# Nanobody edits against a bacterial HTH arsR-type domain-containing protein

Target sequence: MELVQLYRAFADATRLRILCVLQDGPLCVCHFQTVLAEPQVKISKHLGYLRERGLVVASRRGNWVIYALPPERARSTELEANLACLADCVKTDAEFKRDRARLKKLDVACSPVAGKRDAEAACGCAEAG

Starting nanobody, numbered sequentially along the chain: QVKLQESGGGLVQPGESLTLSCAVSVRDFFLYTLGWYRQAPGKQREMVASIDFIDGTEYLDSVKGRFTVSRDNTKNTVKLQMNSLKPEDTAIYYCNARFKIRGRGYNYWGQGTQVTVSS

In silico complex, binder last:
């Protein structure tokens, strides 16, 4: 990825927030709406933007779409450095603090462990019918 | 429930090959780091091979070039191809699946399959 394209991807408040919350692990697409307090259509557009550029990865399991950062060894030096900078910067930013607070309140984050009803429903999002 | 089920172990002669397979019943299999560990009698369990969610691999030095780990995200399986087997490879081999989310780690083990290389 060209360096300018990386910084263009980082030059959006919503995309920075997405990248920040994914540093704590994978997250279902429906949970981004709760955690970021943003409309799902806006979030999906930004997730698509990031996925096209290899900055996030996604998997679909039935009705669930789960997003994650690439593994560390698949990150360019520039991506890794900028993610580290972002992780440091969020410690003092009120909006990122609110995002992390909402993330901590989630009782589920696509947990692989059966037996939690909210975890199963949340990872599946709403049943399509 | 999470289940890891190994197969493919057995008794072989030195220089022969075996393929171990592990079926992993988890949600979001593609996010897991999968691995093979082994435990010989009187020794501690040691990592043999691992493969992460974008197919990055690590190997124990003594098996590099002889063993190959692979994953199939459509069948939810991880395999270990073991070539040029030596008596020192004799052990119980365990499938492992690891997943980290929200600062929490999940770490699941299979029951193990015996590999015996006659001397």
């Amino acid at each position: 990825m060209e360096l300018v394209q990386l910084y263009r991807a980082f030059a959006d408040a919503t995309r920075l927030r997405i990248l920040c919350v994914l540093q704590d692990g994978p997250l279902c697409v429906c949970h981004f709406q709760t955690v970021l307090a943003e409309p799902q259509v806006k979030i999906s557009k930004h997730l698509g933007y990031l996925r096209e550029r290899g900055l996030v990865v996604a998997s679909r399991r039935g009705n669930w779409v789960i997003y994650a950062l690439p593994p560390e060894r698949a990150r360019s030096t520039e991506l890794e450095a900028n993610l580290a900078c972002l992780a440091d910067c969020v410690k003092t930013d009120a909006e990122f603090k609110r995002d992390r607070a909402r993330l901590k309140k989630l009782d589920v984050a696509c947990s692989p462990v059966a037996g939690k009803r909210d975890a199963e429903a949340a990872c599946g999002c709403a049943e399509a019918g | 429930q999470v289940k890891l089920q190994e197969s493919g172990g057995g008794l072989v002669q030195p220089g022969e090959s075996l393929t171990l397979s592990c079926a992993v019943s988890v949600r979001d299999f593609f996010l897991y780091t999968l691995g093979w560990y082994r435990q010989a009698p009187g020794k501690q369990r040691e990592m043999v091979a691992s493969i992460d969610f974008i197919d990055g691999t690590e190997y124990l030095d003594s098996v590099k070039g002889r063993f190959t780990v692979s994953r199939d995200n459509t069948k939810n399986t991880v395999k270990l191809q073991m070539n040029s087997l030596k008596p020192e490879d004799t052990a119980i081999y365990y499938c492992n699946a690891r997943f980290k989310i929200r600062g929490r780690g999940y770490n699941y083990w299979g029951q193990g399959t015996q590999v015996t290389v006659s001397s």

All structures and binding outcomes here are computed predictions, not measurements.

## Trial 1: G56S

The model suggests that G56S leaves affinity for the target about where it was. The edit adds a small hydroxyl side chain in CDR2, but neither version docks convincingly, so there are no contacts to compare. The starting design remains the running best.

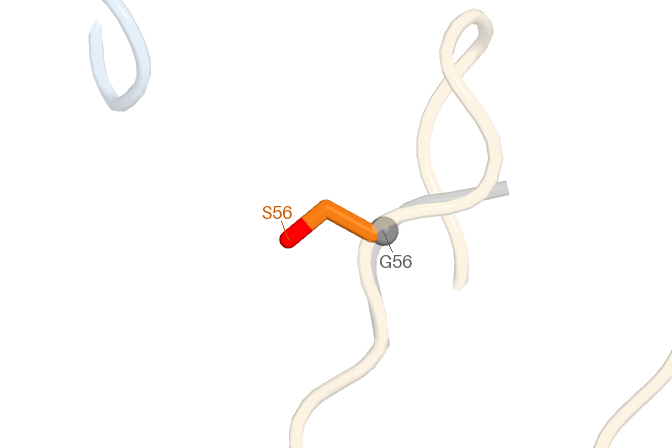
G56S, with the old binder overlaid on the new pose, the old side chain gray and the new orange; target residues, blue in close-ups, are too distant to appear. The close-ups each come from a single predicted structure, whose polar contacts are dashed; only those that persist from model to model count as bonds in the text.

## Trial 2: Y106F

Consider Y106F, which tends to leave predicted binding alone. Removing the hydroxyl from this CDR3 ring leaves the binder's placement as uncertain as before, and Tyr106 stays.

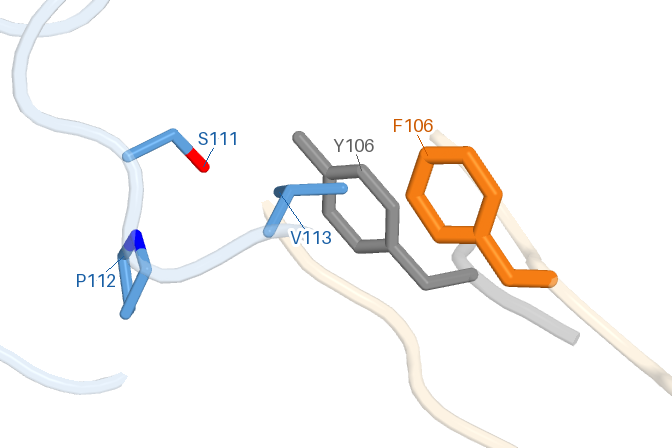
Y106F with target Ser111, Pro112 and Val113.

## Trial 3: L31I and T57L

Together, L31I and T57L seem to diminish predicted affinity. One moves a side-chain branch closer to the CDR1 backbone, and the other replaces a polar CDR2 residue with a hydrophobic one. With no reliable pose before or after, contacts cannot explain the decline. Both are dropped.

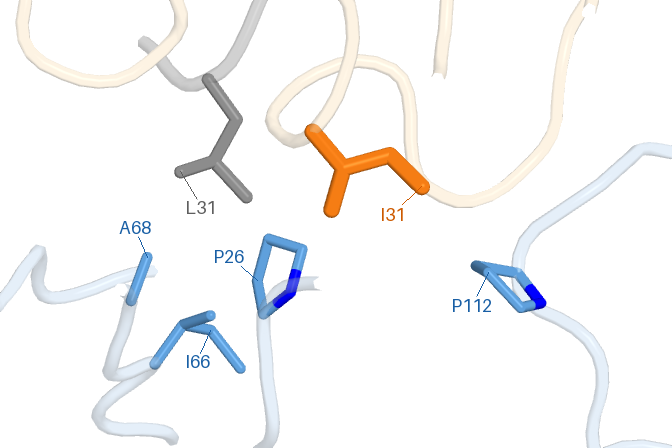
L31I with target Pro26, Ile66, Ala68 and Pro112.

## Trial 4: F53Y

F53Y registers as a predicted improvement on the running best. A credible pose now emerges, with Tyr53 in CDR2 resting against target Val57, Ala68 and Pro71 and hydrogen bonding to the backbone of Leu69. Tyrosine keeps a ring suited to this nonpolar patch and adds a hydroxyl, which may fix its orientation. The edit is carried forward.

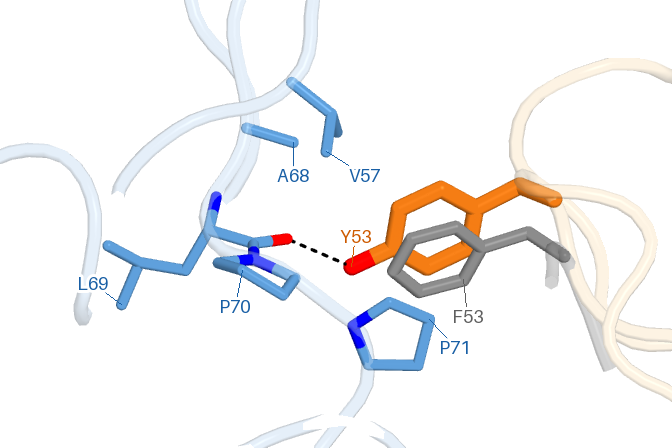
F53Y with target Val57, Ala68, Leu69, Pro70 and Pro71.

## Trial 5: D28K and S50Q

When D28K and S50Q are introduced into the running best, predicted binding is greatly weakened. Beforehand, Asp28 in CDR1 forms a salt bridge with target Arg61, and Ser50 in CDR2 hydrogen bonds to target Arg73. Afterward, the model cannot place the binder reliably. Lysine may repel Arg61, and glutamine may be too long for the serine's site, but their effects cannot be separated. Neither is kept.

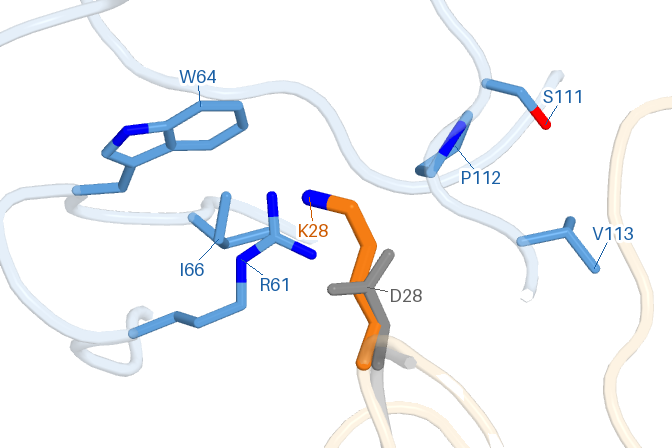
D28K, overlaid on the earlier design's pose, with target Arg61, Trp64, Ile66 and Ser111 to Val113.

## Trial 6: I101F

The I101F variant should, by prediction, bind the target about as well as the running best. Ile101 in CDR3 lies against target Pro26, whereas phenylalanine meets Ser111 and Pro112. Trading one surface for another may explain the lack of gain. Ile101 stays.

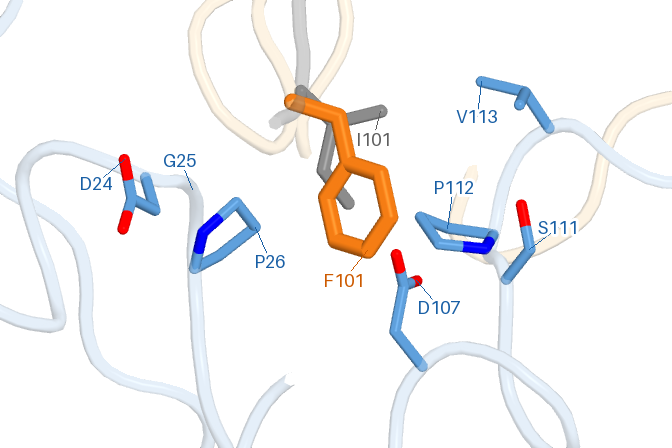
I101F with target Asp24 to Pro26, Asp107 and Ser111 to Val113.

## Trial 7: Y32W and F99L

The model suggests that Y32W with F99L leaves affinity higher than before. In CDR1, Tyr32 only grazes target Ala114, while the broader Trp32 covers Pro112 and Val113. In CDR3, Leu99 meets target Pro112 in place of Phe99's partners, Pro26 and Val113.

Binder Arg27 and Leu31 also gain packing against target Ala119 and Ile66, respectively, and Lys100 hydrogen bonds to the backbone of target Gln23, although Arg102 loses packing against target Asp24. The pair may fit the nonpolar loop around Pro112 better, but neither edit can be credited alone. Both are carried forward.

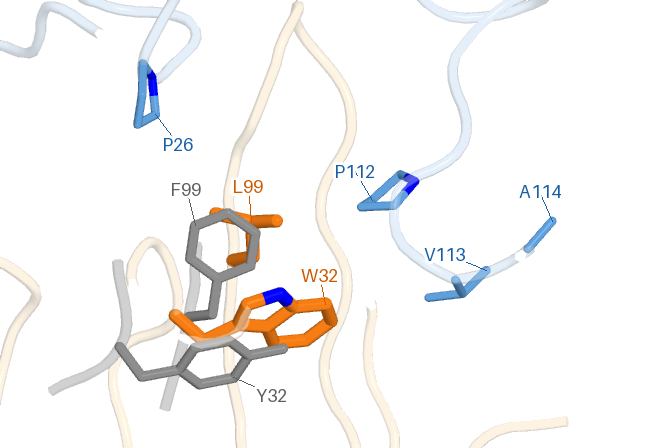
Y32W and F99L with target Pro26, Pro112, Val113 and Ala114.

## Trial 8: G103K

Consider G103K, which tends to worsen predicted binding. Gly103 in CDR3 shares a backbone hydrogen bond with target Asp24, and with lysine there the pose becomes uncertain. Such a close approach may leave little room for a side chain, even one opposite in charge to Asp24. Gly103 stays.

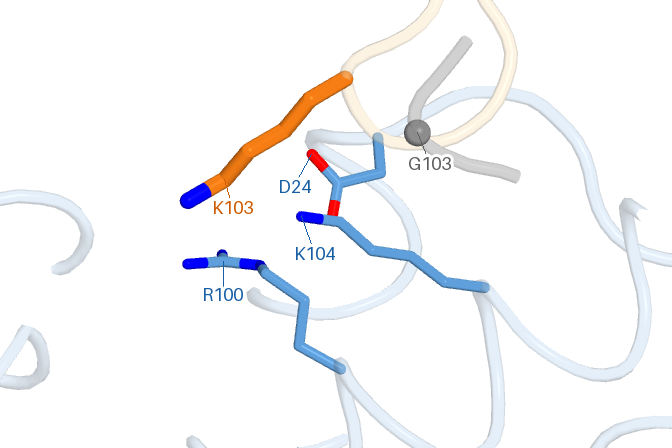
G103K, overlaid on the earlier design's pose, with target Asp24, Arg100 and Lys104.

## Trial 9: W32I

W32I seems to diminish modelled affinity. Isoleucine makes no lasting contact where tryptophan covers target Pro112 and Val113. The pose shifts, binder Tyr106 loses those same partners, and binder Arg27 leaves target Ala119. Hydrophobicity alone appears insufficient here, and the ring's reach probably matters. Trp32 stays.

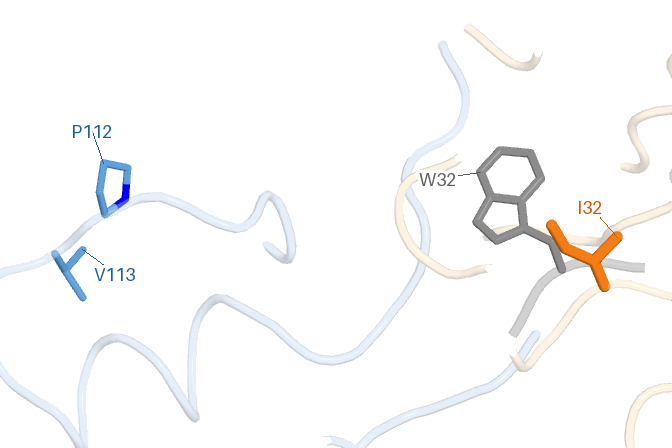
W32I with target Pro112 and Val113.

## Trial 10: I101F

I101F, now alongside Trp32 and Leu99, registers as a predicted improvement on the running best. Ile101 touches only target Pro112 in this design, and phenylalanine keeps that contact while adding Pro26 and Cys123. Binder Phe30 gains target Ser59 and Leu99 gains target Pro26, while Arg27 and Arg102 lose target Ala119 and Cys110, respectively.

The edit that was neutral in trial 6 now extends the packing instead of relocating it, presumably because its surroundings have changed. Phe101 is carried forward.

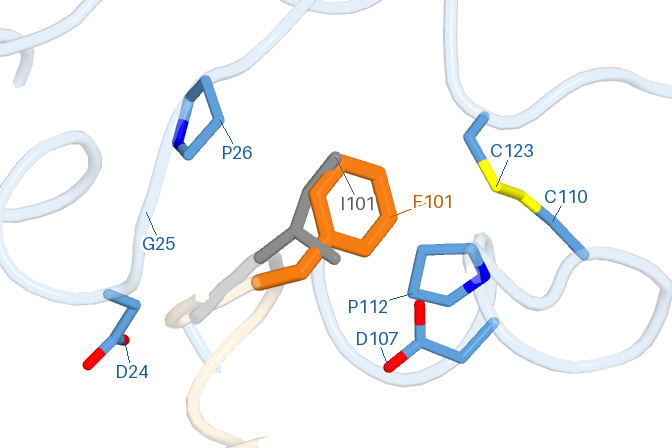
I101F with target Asp24 to Pro26, Asp107, Cys110, Pro112 and Cys123.

## Trial 11: G103Y

When G103Y is introduced into the running best, predicted binding is weakened. Tyrosine leans on target Asp24 but forfeits glycine's backbone hydrogen bond to it. Binder Lys100 loses target Gln23 and Asp24, and Leu99 loses target Pro26. New contacts from binder Arg27 to target Ala119, and from Arg102 to the target's Pro26 backbone, apparently do not compensate. As with lysine, bulk seems to disturb a close backbone fit, and Gly103 stays.

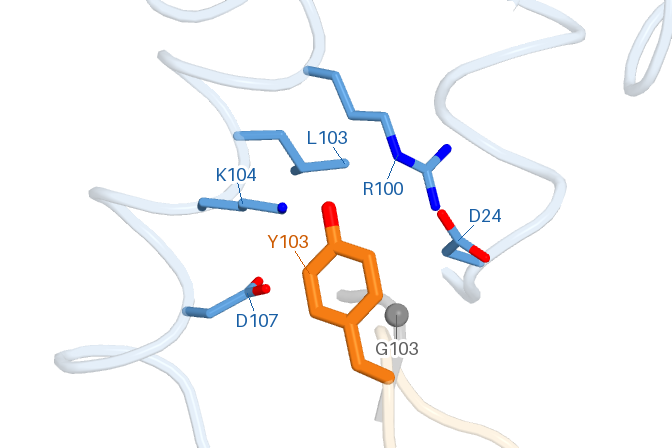
G103Y with target Asp24, Arg100, Leu103, Lys104 and Asp107.

## Trial 12: R102K

The R102K variant is expected to bind less tightly than the running best. In CDR3, lysine preserves arginine's hydrogen bonds to the target backbone at Asp24 and Leu106, and its packing against Leu103. It loses the hydrogen bond to His31 and the packing against Leu106. Binder Leu99 also leaves target Pro26, and Arg27 trades target Cys123 for a hydrogen bond to the Ala109 backbone.

Since the charge is unchanged, arginine's broad guanidinium group, with its extra hydrogen-bond donors, probably makes the difference. Arg102 stays.

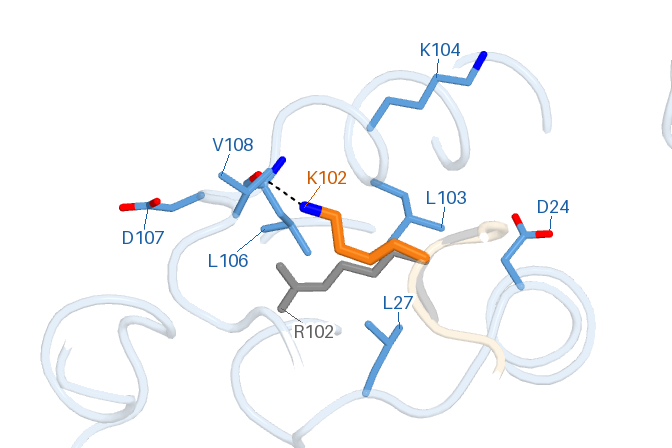
R102K with target Asp24, Leu27, Leu103, Lys104 and Leu106 to Val108.

## Trial 13: F101M

The model suggests that F101M leaves affinity lower than before. Methionine retains target Pro112 but loses Pro26 and Cys123. Binder Arg102 also loses its hydrogen bonds to target His31 and the Leu106 backbone, while binder Asp28 gains packing against target Arg61. A rigid ring may fill this space and support its neighbor better than a flexible chain. Phe101 stays.

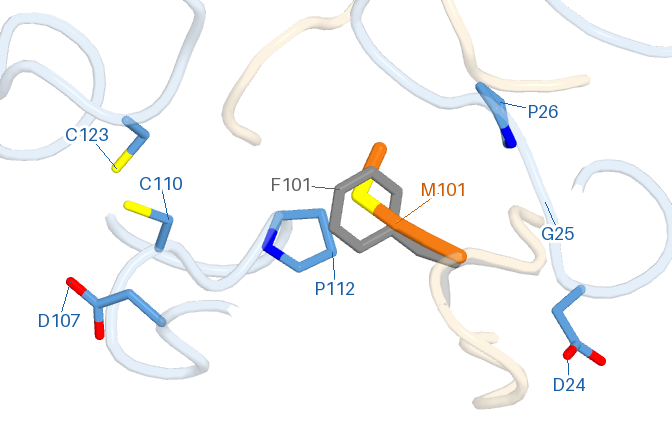
F101M with target Asp24 to Pro26, Asp107, Cys110, Pro112 and Cys123.

## Trial 14: F30K and Y108I

Consider F30K with Y108I, a pair that tends to improve predicted binding. In CDR1, Phe30 lies against target Ser59, Arg61 and Ile66. Lys30 stays against Arg61 and adds a hydrogen bond to the backbone of target Arg60. In CDR3, Ile108 gives up Tyr108's contact with target Val113 and finds no stable partner, while Phe101 loses target Pro26.

The new hydrogen bond could help, but the lost packing leaves the gain poorly explained, and neither edit is tested alone. Both are carried forward.

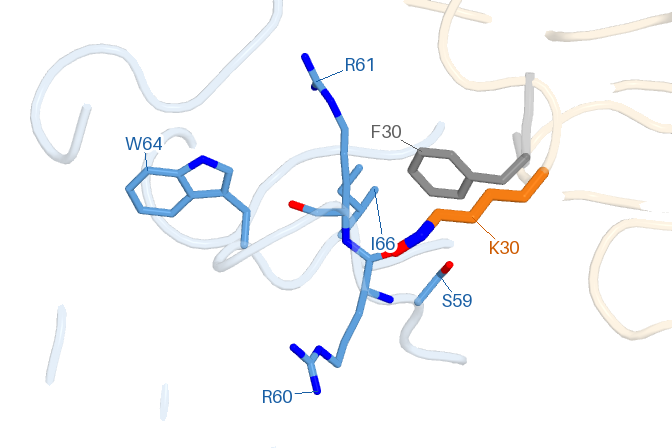
F30K with target Ser59, Arg60, Arg61, Trp64 and Ile66.

## Trial 15: D28G and G56Q

D28G with G56Q seems to diminish predicted affinity sharply. Gly28 loses the salt bridge and only brushes target Arg61, whereas Gln56 preserves its backbone hydrogen bond to target Arg73. Binder Tyr53 gains packing and a hydrogen bond at target Pro70, and Arg102's hydrogen bond moves from the backbone of target Leu106 to that of Asp107.

The missing salt bridge is a plausible cause, consistent with trial 5, but both trials change a second residue too. Neither edit is kept.

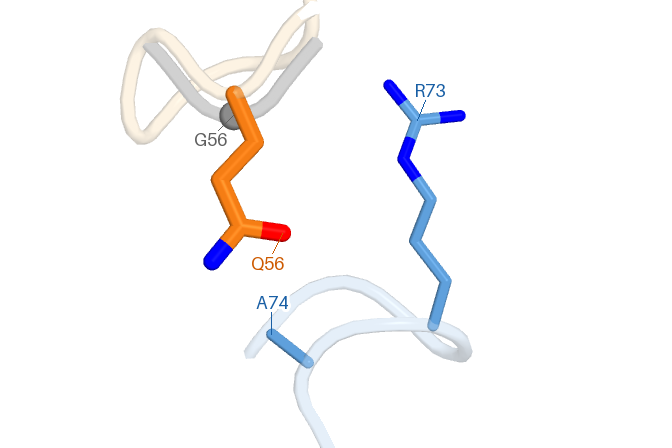
G56Q with target Arg73 and Ala74.

## The resulting design

The overall best comes from trial 14 and carries F30K, Y32W, F53Y, F99L, I101F and Y108I. It is predicted to bind far better than the start, with a confidently modelled interface.

Final sequence: QVKLQESGGGLVQPGESLTLSCAVSVRDFKLWTLGWYRQAPGKQREMVASIDYIDGTEYLDSVKGRFTVSRDNTKNTVKLQMNSLKPEDTAIYYCNARLKFRGRGYNIWGQGTQVTVSS

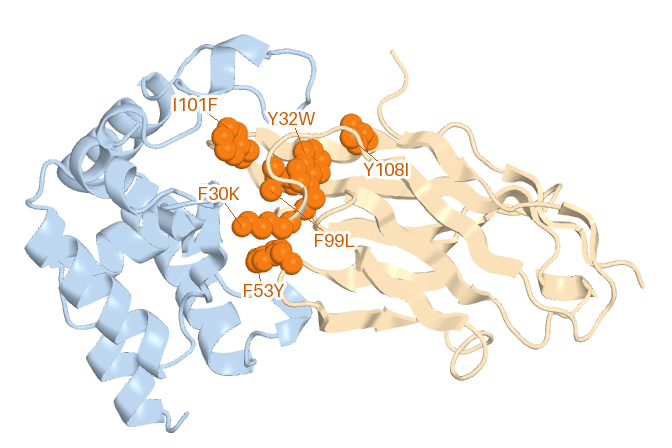
The final complex, with the target pale blue, the binder pale orange and side chains that differ from the start as orange spheres.

## What the predictions favor against this target

The predictions favor nonpolar packing around target Pro112, supplied by binder Trp32, Leu99, Phe101 and Tyr106. In this setting, large rings suit positions 32 and 101. At the patch formed by target Val57 and Pro71, they favor a ring with a hydroxyl at binder position 53, within reach of the target's Leu69 backbone.

The target's arginines take acidic and polar partners: binder Asp28 for Arg61, and Ser50, Asp52 and Glu58 for Arg73, although none is tested alone. Binder Lys30 reaches the target's Arg60 backbone. Near target Asp24, the predictions favor arginine at binder position 102 and glycine at 103. Both bond backbone to backbone with Asp24, and Arg102 also forms a salt bridge with target Asp107 in the final design.

The predictions disfavor bulk at binder position 103, lysine at 102, and smaller aliphatic replacements for Trp32 or Phe101. With less certainty, they also argue against removing or reversing the charge at position 28.